# Swapping residues in a nanobody against VirB7

The starting design is a nanobody that sits against its target, the putative lipoprotein VirB7 of a bacterial type IV secretion system, mainly through its CDR2 loop.

Target: MKKLFIAALAVVALAGCKEEGGAFVGQWKNNAKMPETITVTEASGGYRAVAQIDEDKKGYMNVEVVLKAESDKLLVRDKDGKRALEIAADGKMTSYLRHGKDDTFTKVN

Starting binder: QLQLVESGGGLVQAGGSMRLSCAASRNIDDEIIGWHRQAPGKQRELVAKIFEQFTKYADSVKGRFTISRDNTKNTVYLQMNSLKVEDTAVYYCAARSASSPNYYWGQGTQVTVSS

Here is the predicted structure of the unmutated complex.
């Protein structure tokens, strides 16, 4: 059942193509009453997302989560596997980090 | 309108702990809720604020104070540990909608830290 022995050489080749969550890397912004920026970076064994909300001139409020790729379109929380970030077919991202939000995010330059 | 009622203040020895509560008169899911304090002769200052999972702390309280919320009770808490005499102040709960600059303020609760 496990393909560990088969993957020895394939792991070397796949290591150069280990970009399952690569489309998430970057900065994403919503267009909502509470503006939010989500910055995704690569981290050891997965990804790190920092979500920031704009509020006053003294700085941002933020939350940071460690994520892993479930697929090329879905990052889940590393701790408990709950859905965190998902890229839709149109290239926009949905965040499940906030309760009950319909906000979608667009990648910015 | 939104009404905010603070509780939990009082007298505590330095090094001790205390938990403040801020009860809101309605749902506050879309509100930024914060604790501010004013010591005698000083300006009111932000202590901590929370919106959903997002938090921010004044540098002077980081690692000692924790803000949290219980959505089922429309209540925000400030857990204060390792209290110092300089934490003595009136603590105010404040709320603001993200879409409005206007704050709603509670009446305040006194926290006195004795040496």
């Amino acid at each position: 059942m496990k393909k560990l022995f088969i993957a020895a050489l394939a792991v070397v080749a796949l290591a150069g193509c280990k970009e399952e969550g690569g489309a998430f890397v970057g900065q994403w912004k919503n267009n909502a009453k509470m503006p939010e920026t989500i910055t995704v970076t690569e981290a050891s064994g997965g990804y790190r997302a920092v979500a920031q909300i704009d509020e006053d001139k003294k700085g941002y409020m933020n939350v940071e989560v460690v994520l892993k790729a479930e697929s090329d379109k879905l990052l889940v929380r590393d701790k408990d596997g709950k859905r965190a970030l998902e890229i839709a077919a149109d290239g926009k991202m949905t965040s499940y980090l906030r309760h009950g939000k319909d906000d979608t995010f667009t990648k910015v330059n | 309108q939104l009404q905010l009622v603070e509780s939990g203040g009082g007298l505590v020895q330095a090094g001790g702990s205390m938990r403040l509560s801020c009860a809101a008169s309605r749902n506050i899911d879309d509100e930024i809720i914060g604790w501010h304090r004013q010591a005698p002769g000083k300006q009111r200052e932000l202590v901590a604020k929370i919106f959903e999972q997002f938090t921010k702390y004044a540098d002077s309280v980081k690692g000692r104070f924790t803000i949290s919320r219980d959505n089922t009770k429309n209540t925000v808490y400030l857990q204060m540990n390792s209290l110092k005499v300089e934490d003595t102040a009136v603590y105010y709960c404040a709320a603001r909608s993200a879409s409005s600059p206007n704050y709603y303020w509670g009446q305040g609760t006194q926290v006195t830290v004795s040496s």

Binder Phe51 and Phe54 rest on a largely nonpolar patch around target Ile53 and Met61, while binder Gln53 touches target Val63. Salt bridges join binder Lys49 to target Glu55 and Asp56, and binder Glu52 to target Arg98 and Lys101. Binder Lys56 hydrogen bonds to the backbone of target Lys58.

Every swap is made in the binder, and numbering runs sequentially along each chain, not by an antibody scheme. The structures are computed, so read every effect on binding as a prediction rather than a measurement.

## Phenylalanine 54 to isoleucine

Problem: Binder Phe54, in CDR2, lies against target Glu36, Ala51, Gln52, Ile53, Met61, Asn62, Val63 and Arg98. How does isoleucine fare there?

Solution: The swap is predicted to weaken binding, so the starting design remains the running best. The variant cannot be placed reliably on the target. A shorter, branched side chain probably cannot cover the surface that a flat ring does.

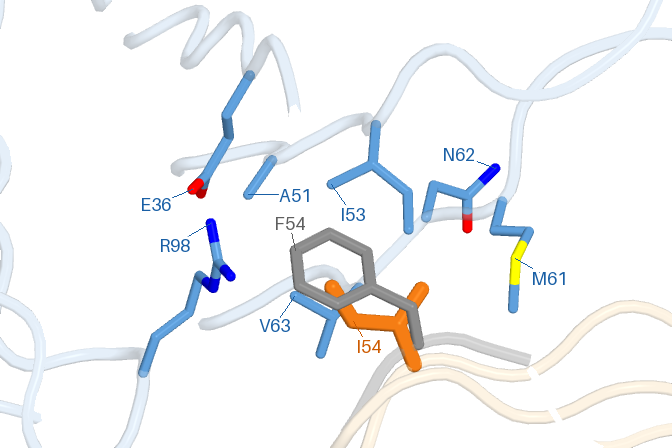
Phenylalanine 54 to isoleucine, overlaid on the earlier pose, with the old side chain gray, the new one orange and target residues, including Ile53, Met61 and Val63, blue. The close-ups each come from a single predicted structure, whose polar contacts are dashed; a bond that most other predictions lack is treated as absent in the text.

## Phenylalanine 54 to leucine and arginine 96 to histidine

Problem: Binder Phe54 covers the nonpolar patch, while binder Arg96, in CDR3, only grazes target Glu55. What happens when they become leucine and histidine?

Solution: The pair underperforms the running best in silico and is dropped. No dependable pose emerges. Losing the ring is a plausible cause, but the two effects cannot be separated.

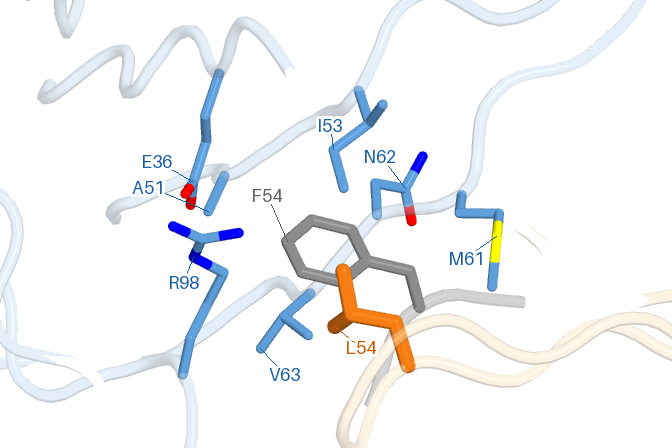
Phenylalanine 54 to leucine, near target Ile53, Met61, Val63 and Arg98.

## Lysine 49 to tyrosine

Problem: Binder Lys49, in CDR2, forms salt bridges with target Glu55 and Asp56 and leans on target Met61. What does tyrosine do here?

Solution: It is expected to hurt, and lysine stays. The variant's placement is uncertain. Tyrosine could in principle lie against methionine, but it has no positive charge for the two acidic residues, which may explain the decline.

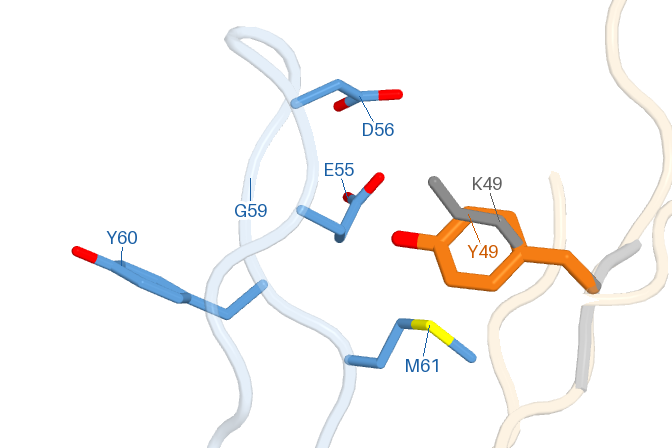
Lysine 49 to tyrosine, overlaid on the earlier pose beside target Glu55, Asp56 and Met61.

## Serine 99 to aspartate

Problem: Binder Ser99, in CDR3, makes no lasting contact with the target. What follows from putting a negatively charged aspartate there?

Solution: The swap is predicted to be beneficial, and this variant becomes the running best. Asp99 makes no lasting contact either, so its contacts do not explain the gain. An indirect effect on the loop is possible.

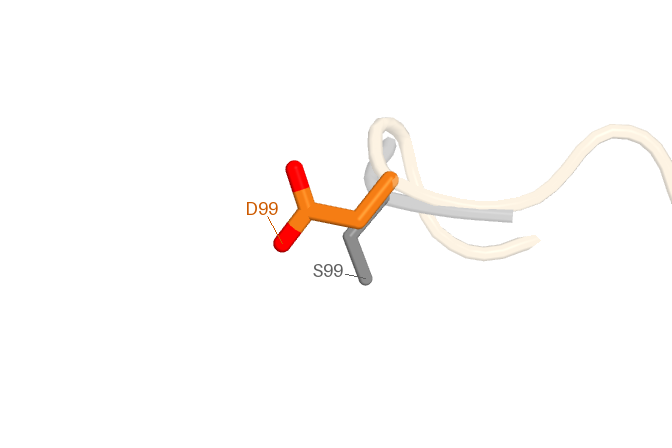
Serine 99 to aspartate, with the old binder overlaid on the new pose and no target residue near enough to draw.

## Lysine 49 to tyrosine, with Asp99 present

Problem: In the new running best, binder Lys49 still pairs with target Glu55 and Asp56 and touches target Met61. How does tyrosine fare in this background?

Solution: It is predicted to diminish binding sharply and is discarded. Again the model finds no convincing arrangement, suggesting that the salt bridges matter with or without binder Asp99.

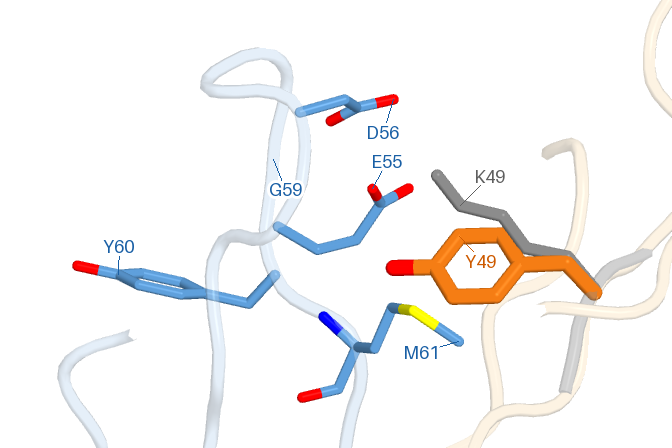
Lysine 49 to tyrosine, superimposed on the earlier pose near target Glu55, Asp56, Tyr60 and Met61.

## Arginine 96 to serine

Problem: In the running best, binder Arg96 forms a salt bridge with target Glu55, which it only grazes in the starting design. What is the effect of a small, polar serine?

Solution: Serine is expected to hurt badly, so arginine is kept. There is no trustworthy pose to inspect, but serine likely lacks both the reach and the charge to hold that glutamate.

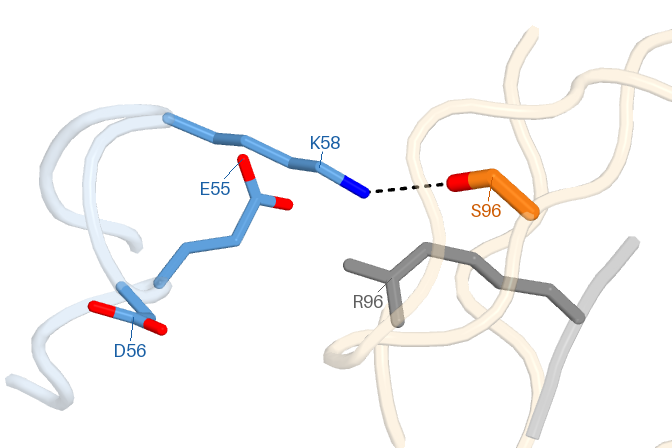
Arginine 96 to serine, with target Glu55, Asp56 and Lys58.

## Phenylalanine 54 to threonine

Problem: The ring of binder Phe54 spans target Ile53, Met61, Val63 and their neighbors. How does threonine, with its methyl and hydroxyl groups, compare?

Solution: The swap is predicted to be strongly deleterious, and the running best stands. The complex is left poorly defined. Like isoleucine, threonine branches near the backbone and probably leaves much of the patch uncovered.

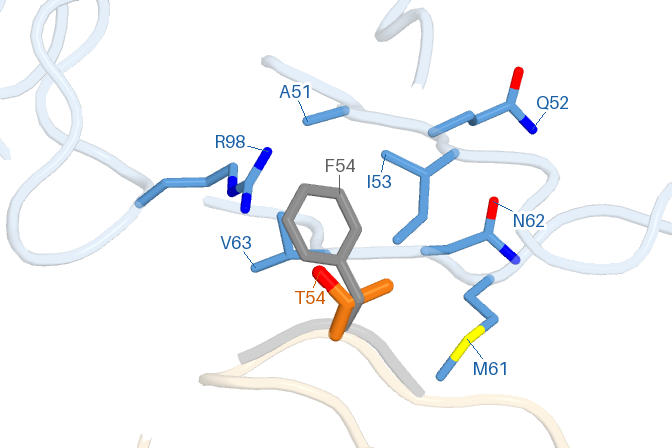
Phenylalanine 54 to threonine, overlaid on the earlier pose among target Ala51, Ile53, Met61 and Val63.

## Arginine 96 to glycine

Problem: Binder Arg96 reaches from CDR3 to pair with target Glu55. What happens with glycine in its place?

Solution: This variant underperforms by a wide margin in silico and is set aside. It settles into no clear pose. Glycine may loosen the loop, but the similar result with serine points to the missing arginine side chain as the simpler explanation.

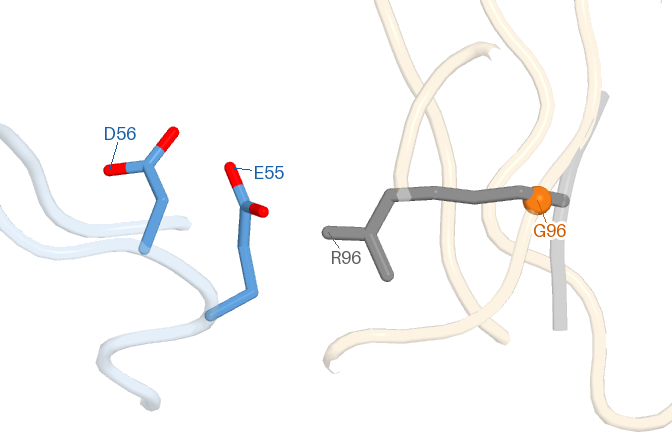
Arginine 96 to glycine, beside target Glu55 and Asp56.

## Glutamine 53 to glutamate and phenylalanine 54 to leucine

Problem: In the running best, binder Gln53 touches target Val63 and hydrogen bonds to target Arg77 and the backbone of target Leu97. Next to it, binder Phe54 covers the nonpolar patch. How do glutamate and leucine fare together?

Solution: They are predicted to weaken binding greatly, and the variant is dropped. Its contacts cannot be read with confidence. Loss of the ring would fit the earlier swaps at position 54, but this pair does not reveal what glutamate contributes.

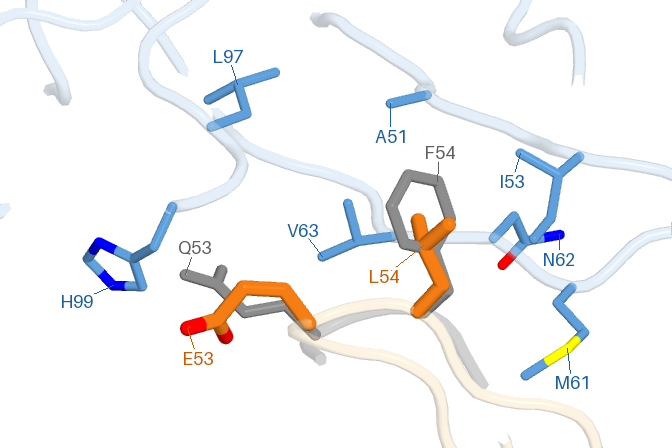
Glutamine 53 to glutamate and phenylalanine 54 to leucine, near target Ile53, Met61, Val63 and Leu97.

## Lysine 49 to histidine

Problem: Binder Lys49 runs past target Met61 to meet target Glu55 and Asp56. What does histidine, with its nitrogen-bearing ring, do at this position?

Solution: Histidine is expected to hurt considerably, leaving the running best unchanged. No reliable pose is found. Being shorter than lysine and mostly uncharged at neutral pH, it is probably a poor partner for the acidic pair.

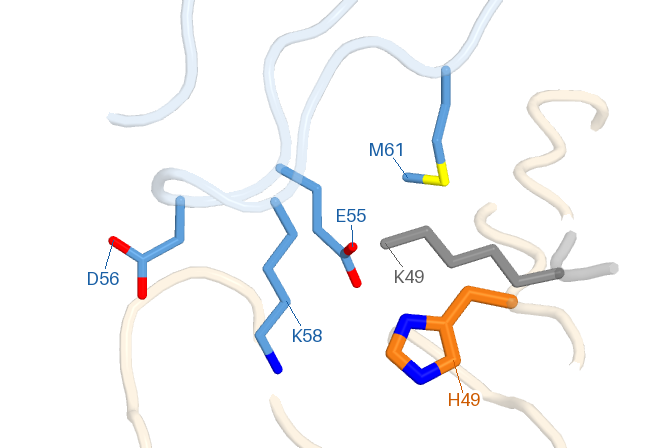
Lysine 49 to histidine, with target Glu55, Asp56, Lys58 and Met61.

## Lysine 49 to glycine

Problem: Binder Lys49 offers a charged tip to target Glu55 and Asp56 and also rests on target Met61. What is the outcome with glycine?

Solution: The swap is predicted to be highly deleterious and is not kept. The binder's position becomes uncertain. Since glycine fares poorly just as the two rings do, lost charge and reach seem a better common explanation than crowding.

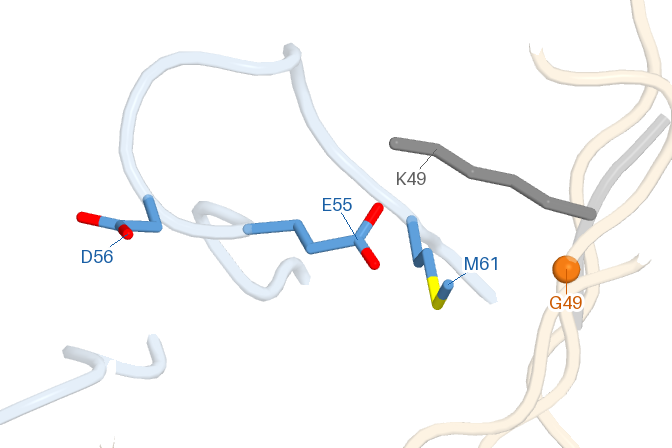
Lysine 49 to glycine, near target Glu55, Asp56 and Met61.

## Phenylalanine 54 to tyrosine

Problem: Binder Phe54 touches both the nonpolar patch and polar target residues such as Glu36, Gln52 and Arg98. What does adding a hydroxyl to its ring do?

Solution: Tyrosine is predicted to strengthen binding and joins Asp99 in the running best. Binder Tyr54 keeps the ring's packing, except against target Gln52, and gains a hydrogen bond to target Glu36. Binder Glu52 also comes to rest on target His99. The likely advantage is a new polar link that leaves the patch covered.

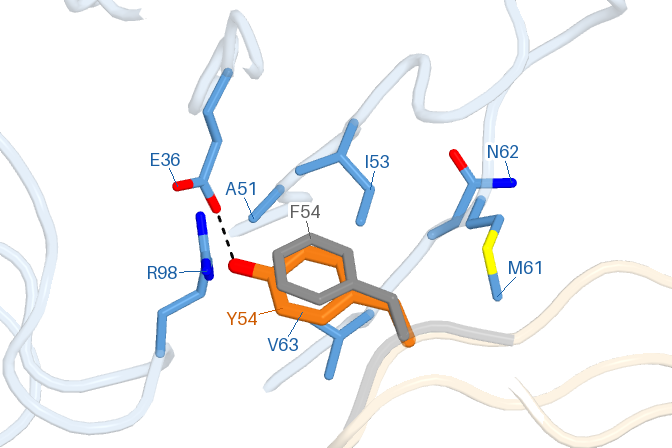
Phenylalanine 54 to tyrosine, among target Glu36, Ile53, Met61, Val63 and Arg98.

## Phenylalanine 51 to tyrosine and glutamine 53 to glutamate

Problem: Binder Phe51, in CDR2, now lies against target Met34, Ile53, Met61 and Arg98. Binder Gln53 touches target Val63 and hydrogen bonds to target Arg77 and the Leu97 backbone. What happens when they become tyrosine and glutamate?

Solution: The pair is predicted to boost binding, and both swaps are carried forward. Binder Tyr51 still meets target Met34, Ile53 and Met61, though not Arg98. Binder Glu53 trades the glutamine's contacts for a salt bridge with target Arg77, while binder Glu52 loses its bridge to target Arg98. The new charge pair may outweigh those losses, but neither swap can be credited alone.

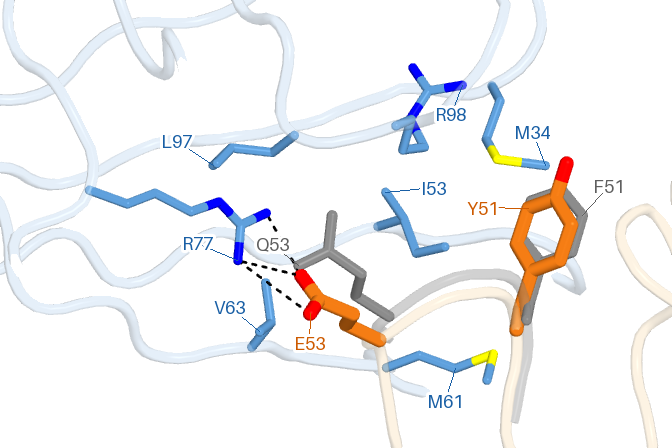
Phenylalanine 51 to tyrosine and glutamine 53 to glutamate, with target Met34, Ile53, Met61 and Arg77.

## Tyrosine 54 to phenylalanine and arginine 96 to isoleucine

Problem: Binder Tyr54 covers the patch and hydrogen bonds to target Glu36, while binder Arg96 pairs with target Glu55. How do the less polar phenylalanine and isoleucine fare?

Solution: In silico, the variant severely underperforms the running best, and neither swap is kept. It yields no credible pose. Each swap removes a group that engages a target glutamate, so either or both could be responsible.

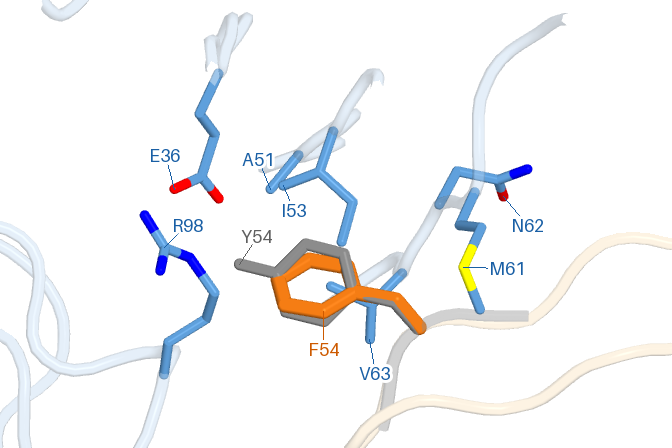
Tyrosine 54 to phenylalanine, overlaid on the earlier pose near target Glu36, Ile53 and Met61.

## Tyrosine 54 to phenylalanine

Problem: Binder Tyr54 presents its ring to the patch and its hydroxyl to target Glu36. What if it returns to phenylalanine while binder Arg96 stays?

Solution: This swap alone is predicted to diminish binding substantially, so tyrosine remains. Binder Phe54 still covers the patch and regains target Gln52, but the hydrogen bond to target Glu36 is gone. Binder Glu52 recovers its salt bridge with target Arg98 and loses a hydrogen bond to the backbone of target His99. With the ring's packing largely intact, the hydroxyl appears to make the difference, perhaps partly by positioning the loop.

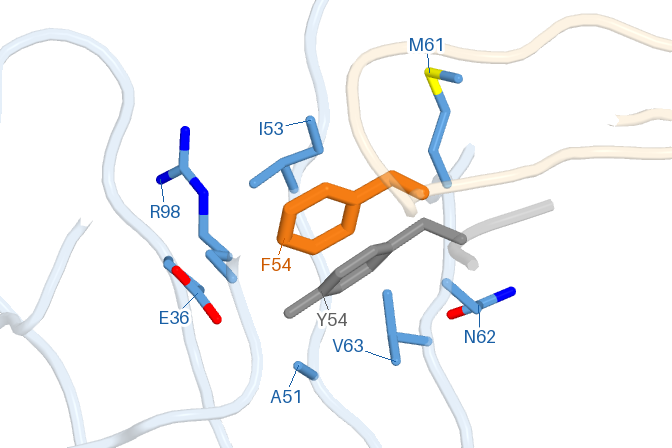
Tyrosine 54 to phenylalanine, beside target Glu36, Met61, Val63 and Arg98.

## Tyrosine 51 to glutamate

Problem: Binder Tyr51 nestles against target Met34, Ile53 and Met61. What does glutamate do there?

Solution: It is expected to hurt a great deal, and the running best holds. The model cannot place the variant with confidence. Glutamate probably gives up the ring's packing while bringing a negative charge onto a nonpolar surface near target Glu55.

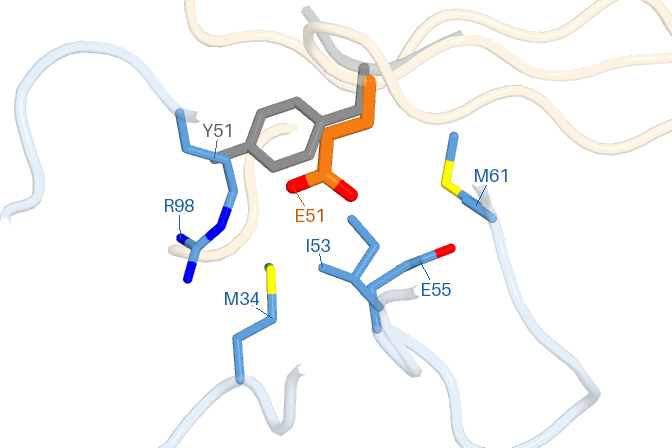
Tyrosine 51 to glutamate, superimposed on the earlier pose with target Met34, Ile53, Glu55 and Met61.

## Tyrosine 54 to isoleucine

Problem: Binder Tyr54 bonds to target Glu36 and lies across the patch around target Ile53, Met61 and Val63. How does isoleucine fare with binder Tyr51 and Glu53 alongside?

Solution: The swap is predicted to weaken binding markedly and is rejected. No well-defined complex results. Isoleucine supplies neither ring nor hydroxyl, again suggesting that being hydrophobic is not enough here.

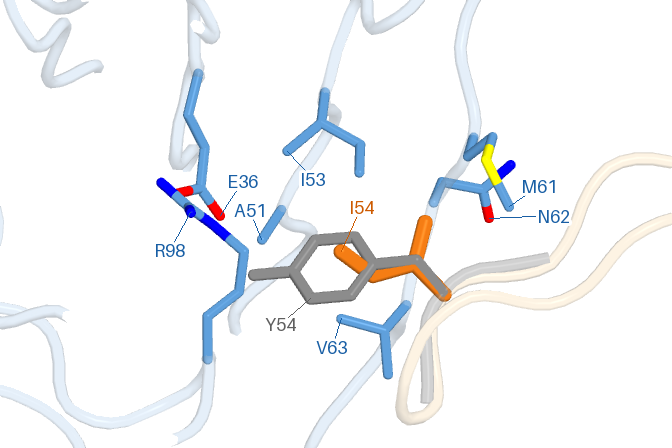
Tyrosine 54 to isoleucine, overlaid on the earlier pose among target Glu36, Ile53, Met61 and Val63.

## The overall best design

The best design combines phenylalanine 51 to tyrosine, glutamine 53 to glutamate, phenylalanine 54 to tyrosine and serine 99 to aspartate. It far outperforms the start in silico, although confidence in its modeled interface is only moderate.

Final binder: QLQLVESGGGLVQAGGSMRLSCAASRNIDDEIIGWHRQAPGKQRELVAKIYEEYTKYADSVKGRFTISRDNTKNTVYLQMNSLKVEDTAVYYCAARSADSPNYYWGQGTQVTVSS

Around its main contacts, binder Ile32 in CDR1 touches target Glu55, and binder Thr55 shares a backbone-to-backbone hydrogen bond with target Asn62. Binder Lys56 bonds to the backbone of target Lys58 and leans on target Met61.

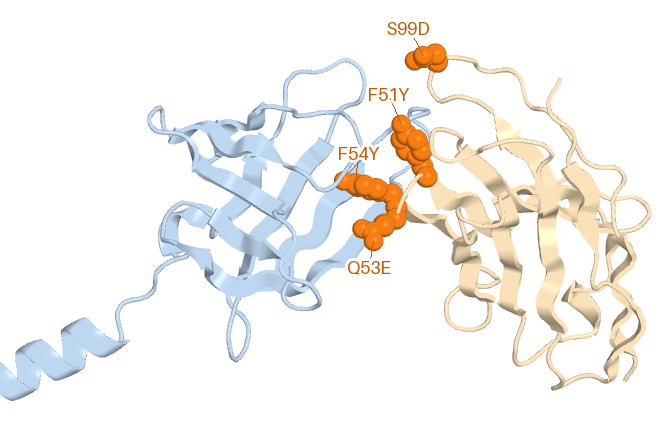
The whole final complex, with the target pale blue, the binder pale orange and side chains that differ from the start as orange spheres.

## What this target wants from a binder

The predictions favor aromatic rings at binder positions 51 and 54, covering target Met34, Ile53, Met61 and Val63. Tyrosine is preferred at 54, where it can also hydrogen bond to target Glu36.

Around that core, they favor complementary charges: long, positive side chains at binder positions 49 and 96, facing the target's acidic Glu55 and Asp56 loop. Binder Glu53, paired with target Arg77, is supported only in combination with binder Tyr51. Binder Asp99 is expected to help without steadily touching the target.

The swaps to avoid, on these predictions, are those that put a nonaromatic residue at binder position 54 or strip its hydroxyl, place glutamate at 51, or remove the positive charge at 49 or 96.